The binder covers a surface of a lipoyl-binding domain-containing protein from Betaproteobacteria, where strands, their adjoining loops and a helical stretch present a mixture of hydrophobic and charged side chains. The binder itself is a helical miniprotein of 94 residues.

Target sequence: MNNDKLLLTKDHIWIKPLEGNHIQVGVSDYAQDLLGDIVFIELKENEQISSGDPFGVIESVKTASDLVSPCDLKITRINSELLDNLTDVNDRPYESWICEVEALSSYETMSIDEYEKLVG

Starting binder sequence: MEELEKFSLEELYLLRAMLKKVLHQVKKASSKEEVEKIIEEDKELMKKLNEDGNEELEELFAEVVDDFAETFKFEEFEEFIEKVKERIEELENQ

Predicted structure:
Amino acid sequence: MNNDKLLLTKDHIWIKPLEGNHIQVGVSDYAQDLLGDIVFIELKENEQISSGDPFGVIESVKTASDLVSPCDLKITRINSELLDNLTDVNDRPYESWICEVEALSSYETMSIDEYEKLVG
Amino acid sequence: MEELEKFSLEELYLLRAMLKKVLHQVKKASSKEEVEKIIEEDKELMKKLNEDGNEELEELFAEVVDDFAETFKFEEFEEFIEKVKERIEELENQ
């Protein structure tokens, strides 16, 4: 996956636009490093989630963090292979899409270069 | 409870995370066969993440999740998770 085309939010969600208003989402390298070993991801399927609200929770051995919605959205597809092998989130976060969503409103993002300056 | 007093904070974090994972997975399971697979896989994950290899932690986890998978007593399982959270809070406040 070409990381130069990934978009990121201030809440550490990366976004890869798909066709139409669909996007893939995951967590940034910075986020997985802060969390540590990921053991569990819970996603709010079958509901519409407002911008700024959690669309899910990501849990590590030590802590849990909200997956903050970048826009109004509805989850359309879950990456079940990733959920069966969550070490990929730690090892290859930008290749590890967690779910696909239908974006129902606009979303504010930055480039990976801008993001790295913000967290780095 | 006394059975949780012997575990370190790091071990209790792992226990809490794995118990919450089991609860979520079992709530979504649609068959006894699926629950049995969940329990087996989560026991393997517990061993993998238990870096110090404390067998008592693994034995406690296995005992609790096996009982849950046999009885489906959700309230008792959730109460145990709450006890683990309370012990964590005690250690964090020391």

All structures are predictions, and each change in binding expresses how a model rates the interface, with nothing measured. Every mutant is built on the template, meaning the best design so far, and compared with it. The first template is the starting binder, which the model cannot place on the target with confidence.

Tyr13Trp/Arg16Leu/Lys20Ala scores below the starting binder. These mutations enlarge an aromatic ring and remove two positive charges from the binder's first helix. Neither design has a reliable placement, so there are no contacts to explain the difference.

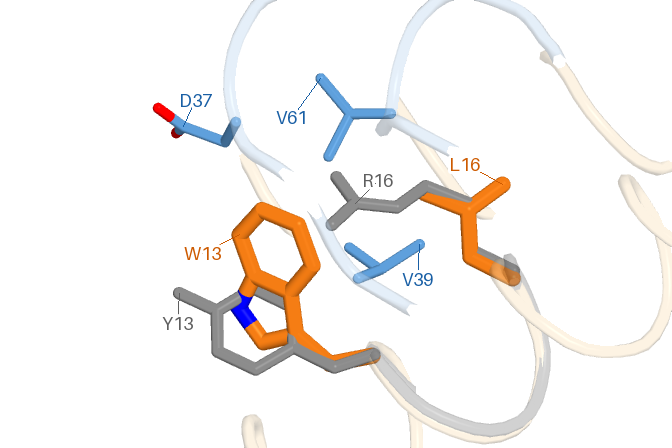
Tyr13Trp and Arg16Leu near target Asp37, Val39 and Val61, with the old binder laid onto the new pose; old side chains are gray, new ones orange and target residues blue. Each close-up shows one of several predicted models, with close polar atoms joined by dashes; the description keeps to bonds found in a majority of the models.

Tyr13Phe/Lys21Gln is also disfavored by the calculation. The first helix loses a hydroxyl group and a positive charge, and the binding mode remains undefined, leaving the effect of either mutation unknown.

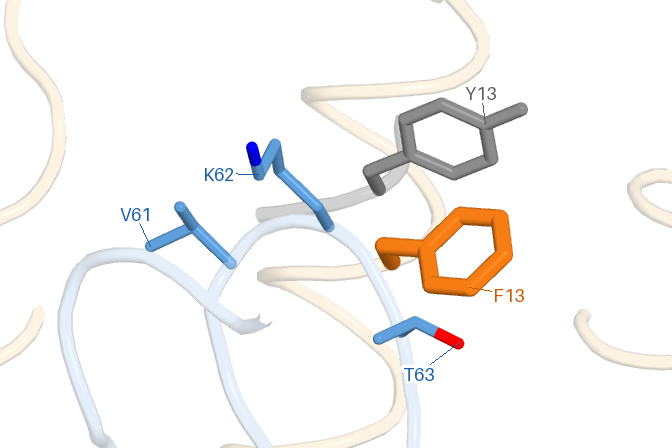
Tyr13Phe with target Val61, Lys62 and Thr63.

With Ala17Thr/Leu45Arg/Lys48Glu, computed binding goes down. A branched side chain enters the first helix, while the second gains one charge and has another reversed. Again no dependable complex emerges from which to read a cause.

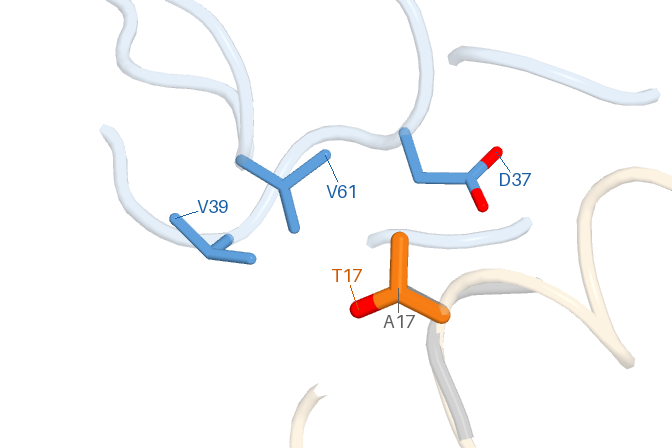
Ala17Thr near target Asp37, Val39 and Val61, with the old binder laid onto the new pose.

Ala17Gly/His24Tyr is computed to be favorable and becomes the template. The binder now takes up a defined position, with its Tyr24 resting against target Phe40 and its Gly17 just grazing target Val39, Phe40 and Glu59. Removing a methyl group may let the helix lie closer to the strands while the tyrosine supplies aromatic packing, although the two contributions cannot be separated.

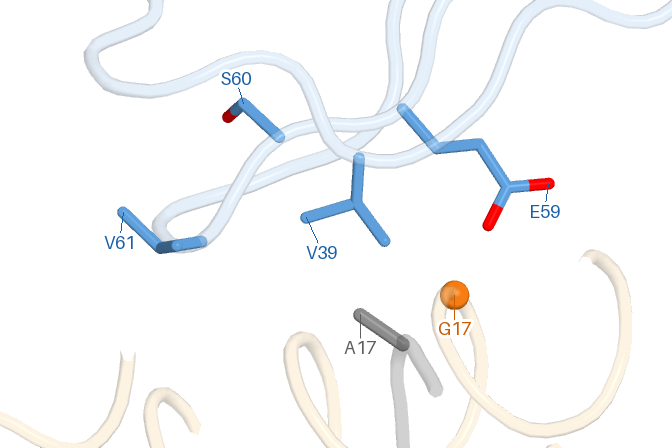
Ala17Gly with target Val39, Glu59, Ser60 and Val61.

Tyr13Arg/Leu49Val is inferior to this template by the score. Binder Tyr13 lies against target Lys62 and Thr63, and binder Leu49 against target Asp37 and Val61, but the mutant can no longer be placed reliably. Arginine would bring a positive charge next to the target's lysine, and the shorter valine may fail to reach its partners.

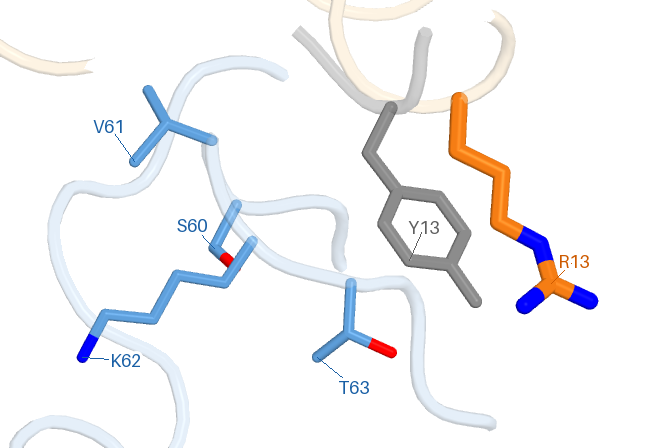
Tyr13Arg with target Ser60, Val61, Lys62 and Thr63.

Tyr13Phe/Gln25Phe scores above the template and replaces it. Binder Phe13 keeps the contacts with target Lys62 and Thr63, so these do not require the hydroxyl. Binder Phe25 meets target Leu83 and Asp84, where the glutamine had no lasting partner, and binder Tyr24 now reaches Leu83 too. This extension onto the target's helical stretch plausibly explains the gain, even though it brings binder Glu41 close to the similarly charged Asp84.

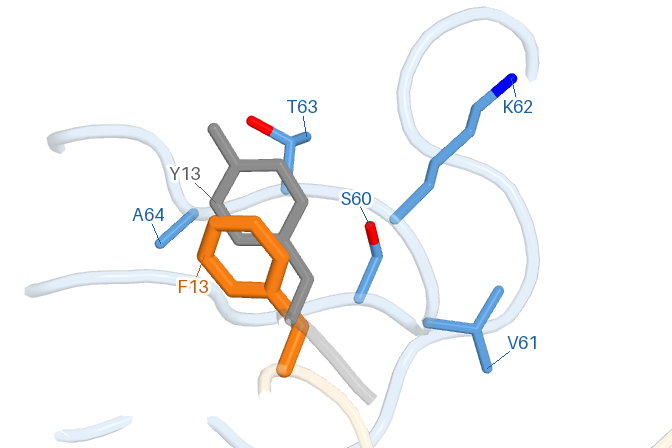
Tyr13Phe with target Ser60, Val61, Lys62, Thr63 and Ala64.

For Phe13Leu/Lys21Val/Tyr24Pro, computed binding falls sharply, and the binder's position becomes uncertain. The mutant gives up two aromatic contact residues along with Lys21, which lies on target Phe40 and forms a salt bridge with target Asp84. Proline, lacking a backbone amide hydrogen, may also distort the helix that carries all three positions.

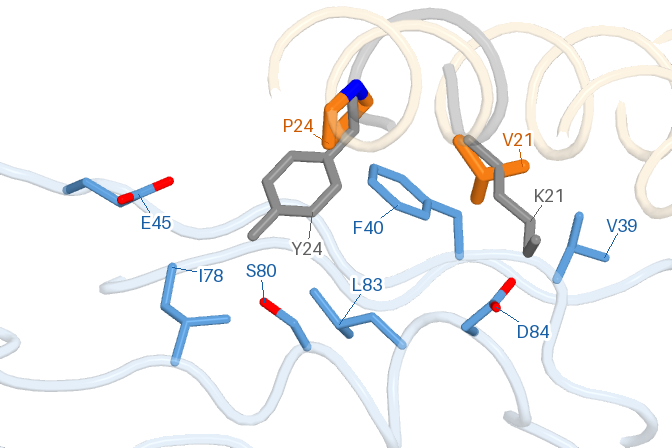
Lys21Val and Tyr24Pro near target Val39, Phe40, Leu83 and Asp84, with the mutant laid onto the template's pose.

Lys21Tyr/Lys48His is strongly disfavored by the calculation and yields no trustworthy complex. Binder Lys48 only brushes target Thr87, which makes position 21 the likelier cause. A rigid tyrosine there cannot keep the salt bridge to target Asp84 and may fit poorly beside target Phe40.

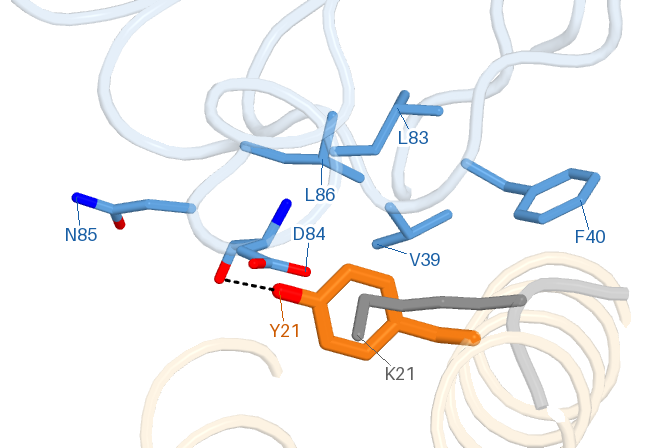
Lys21Tyr with target Val39, Phe40, Leu83 and Asp84.

Glu10Lys/Phe25Gly scores far below the template. Binder Glu10 lies against target Lys62, whereas the lysine replacing it, perhaps repelled, merely skims target Val61. Gly25 loses the ring's contacts with target Leu83 and Asp84. Binder Tyr24 also leaves Leu83 and binder Leu49 leaves Val61, suggesting that the interface loosens at both ends.

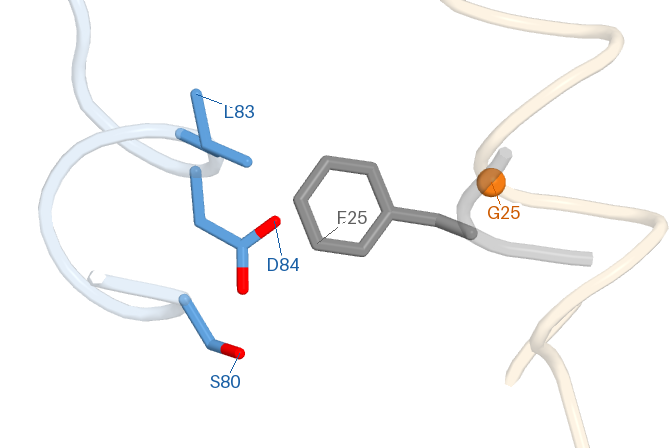
Phe25Gly with target Ser80, Leu83 and Asp84.

Lys21Glu/Tyr24His/Phe25Tyr is computed to be highly unfavorable, and the model is no longer sure of the binding mode. Glutamate puts a negative charge where the binder paired with target Asp84. The other two mutations make the rings facing target Phe40 and Leu83 more polar, which may weaken their packing.

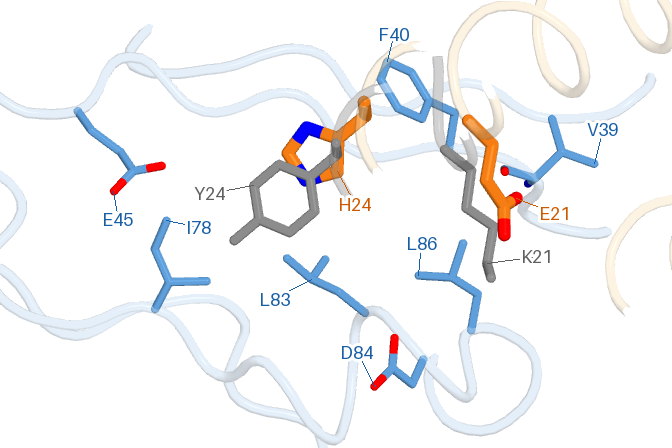
Tyr24His and Lys21Glu with target Val39, Phe40, Leu83 and Asp84.

Tyr24His/Phe25Gln/Phe68Tyr is likewise much inferior by the score, with no settled placement. Binder Phe68, in the third helix, has no persistent contact with the target. The probable cause is therefore the return of positions 24 and 25 to their starting residues, which removes both rings that cover target Leu83.

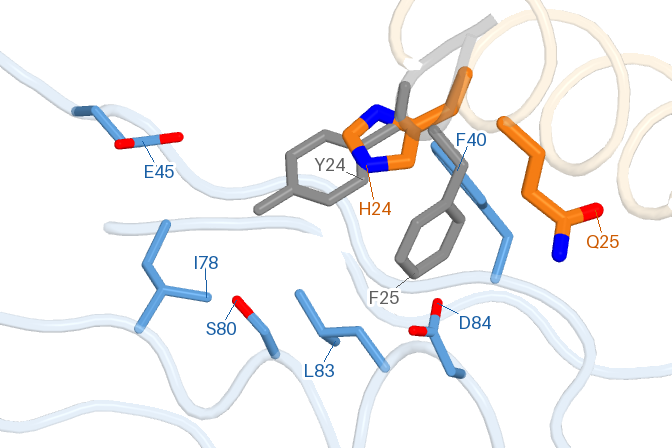
Tyr24His and Phe25Gln with target Phe40, Ser80, Leu83 and Asp84.

Leu14Tyr/Met18Leu sends computed binding steeply down and leaves the pose undetermined. In the template, binder Leu14 lightly touches target Val39 and Val61, and binder Met18 rests on Val39. Tyrosine may be too large for the space beside these valines, though this pair alone cannot show which mutation is responsible.

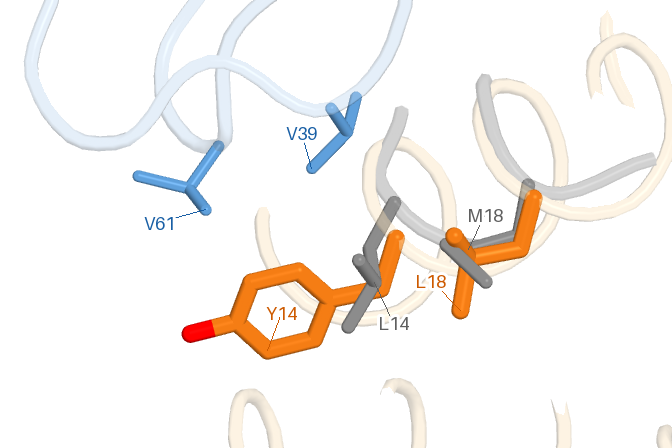
Leu14Tyr and Met18Leu with target Val39 and Val61.

Lys21Gln/Glu41Lys/Asp42His is strongly favored by the calculation and is adopted as the template. In the binder's second helix, Lys41 turns a likely repulsion from target Asp84 into a salt bridge and also hydrogen bonds to that residue's backbone. Binder Gln21 gives up its own bridge to Asp84, stays against target Phe40 and forms a hydrogen bond to the backbone of target Val39. His42, like the aspartate before it, makes no regular contact. Elsewhere, binder Phe13 gains target Val61, while binder Tyr24 and Leu49 lose Phe40 and Val61, respectively.

The mutations at 21 and 41 appear complementary, one taking over the charge pairing as the other finds the target's backbone. Tyr13Phe and Lys21Gln, disfavored together in the starting binder, are now both in the template, which shows how much the surrounding sequence matters.

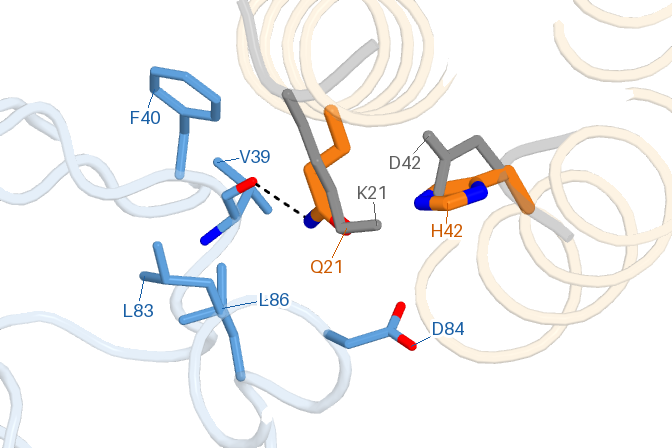
Lys21Gln and Asp42His with target Val39, Phe40, Leu83 and Asp84.

Met1Ser/Met18Leu/Glu51Lys is superior by the score, and all three mutations are carried forward. Glu51, in a binder loop, sits near the negative charge of target Asp37, and Lys51 forms a salt bridge with it. This is the most plausible source of the gain, since binder position 1 stays clear of the target and Leu18 touches target Val39 less than methionine did. That Leu18 is tolerated here also points to Leu14Tyr as the cause of the earlier loss.

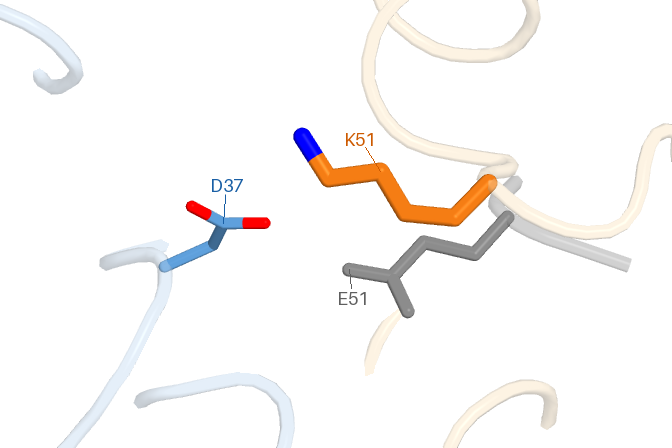
Glu51Lys with target Asp37.

Phe25Gln/Lys41Arg scores well below the new template. Binder Gln25 hydrogen bonds to the backbone of target Asp84 but no longer packs against target Leu83, and Arg41 keeps neither of the lysine's interactions with Asp84. Binder Gln21 shifts its hydrogen bond from the backbone of target Val39 to that of Leu83. Although binder Lys28 now pairs with Asp84 and binder Leu18 settles onto Val39, the new contacts apparently do not make up for those lost.

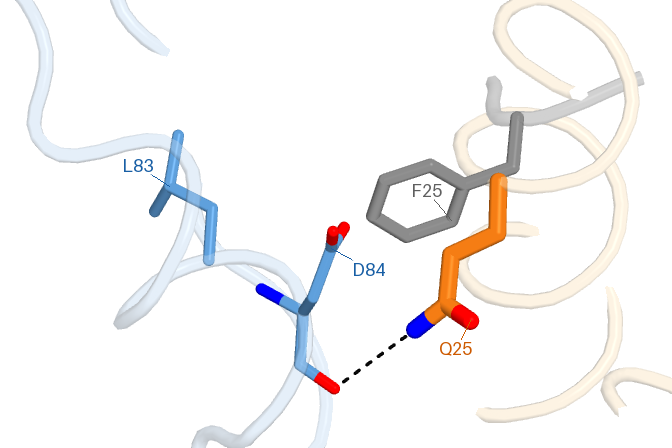
Phe25Gln with target Leu83 and Asp84.

Gly17Phe/Gln21His is computed to be very unfavorable, and no clear binding mode survives. Binder Gly17 passes close to target Val39 and Phe40, where a phenyl ring probably has no room. Histidine may also be unable to reproduce the hydrogen bond from binder Gln21 to the Val39 backbone.

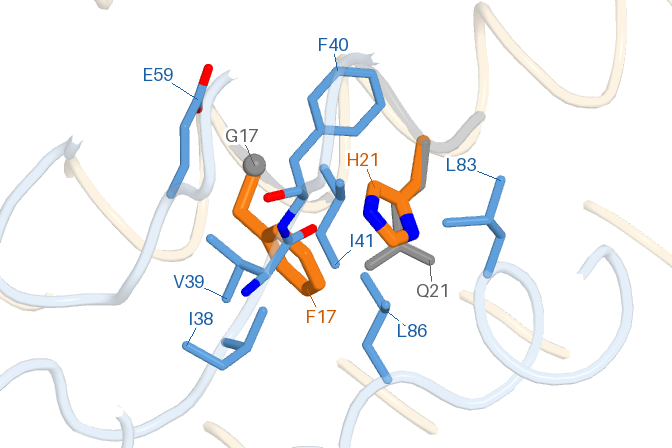
Gln21His and Gly17Phe near target Val39, Phe40, Glu59 and Leu83, with the mutant laid onto the template's pose.

With Leu14Ala/Gly17Pro, computed binding drops a long way and the placement becomes unreliable. Alanine is probably too short to keep the contact of binder Leu14 with target Val61. Proline adds bulk where the helix passes target Val39 and Phe40, and may bend it as well.

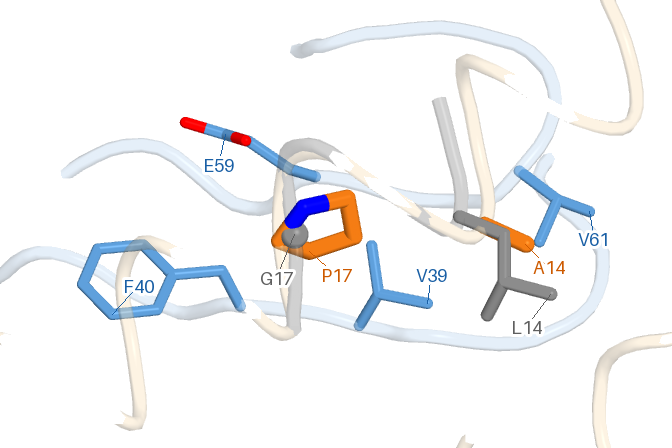
Gly17Pro and Leu14Ala near target Val39, Phe40, Glu59 and Val61, with the mutant laid onto the template's pose.

Arg16Trp/Lys41Arg/Leu49Phe is heavily disfavored by the calculation, leaving no credible pose. Tryptophan cannot form the salt bridge between binder Arg16 and target Glu59, and phenylalanine may crowd target Asp37, on which binder Leu49 rests. Both mutants containing Arg41 fare badly, suggesting that positive charge alone is insufficient there, although neither tests it in isolation.

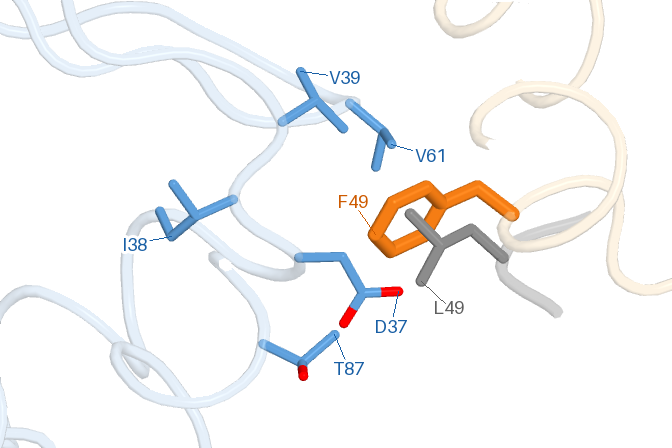
Leu49Phe with target Asp37, Val39, Val61 and Thr87.

The best design overall is thus the template produced by Met1Ser/Met18Leu/Glu51Lys. It scores far above the starting binder, and its interface is predicted with confidence. Its full set of mutations is Met1Ser/Tyr13Phe/Ala17Gly/Met18Leu/Lys21Gln/His24Tyr/Gln25Phe/Glu41Lys/Asp42His/Glu51Lys.

Final binder sequence: SEELEKFSLEELFLLRGLLKQVLYFVKKASSKEEVEKIIEKHKELMKKLNKDGNEELEELFAEVVDDFAETFKFEEFEEFIEKVKERIEELENQ

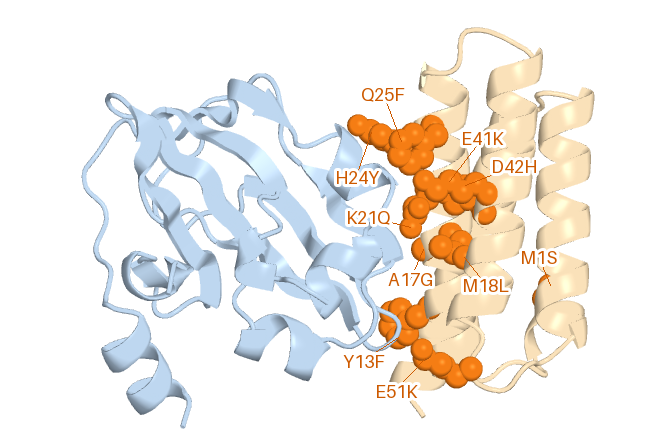
The final complex, with the target pale blue, the binder pale orange and the side chains that differ from the start shown as orange spheres.

Against this target, the predictions favor a binder helix with hydrophobic contacts at both ends of its binding face. At one end, binder Phe13 covers target Val61, Lys62 and Thr63, with binder Leu14 and Glu10 also on Val61. At the other, binder Tyr24 and Phe25 cover target Leu83. Between them, the calculation prefers glycine at binder position 17 and a glutamine at 21 that hydrogen bonds to the backbone of target Val39.

Around this core, the predictions favor positive side chains opposite the target's acids: binder Arg16 and Lys20 at Glu59, Lys41 at Asp84, and Lys51 at Asp37, where binder Leu49 also packs. They argue against acidic residues facing Asp37 or Asp84, positive ones beside target Lys62, proline in the contact helix, large rings at binder positions 14, 17 and 21, and small or polar replacements for the rings at 24 and 25. Because every mutant combines several mutations, these preferences for single positions remain inferences.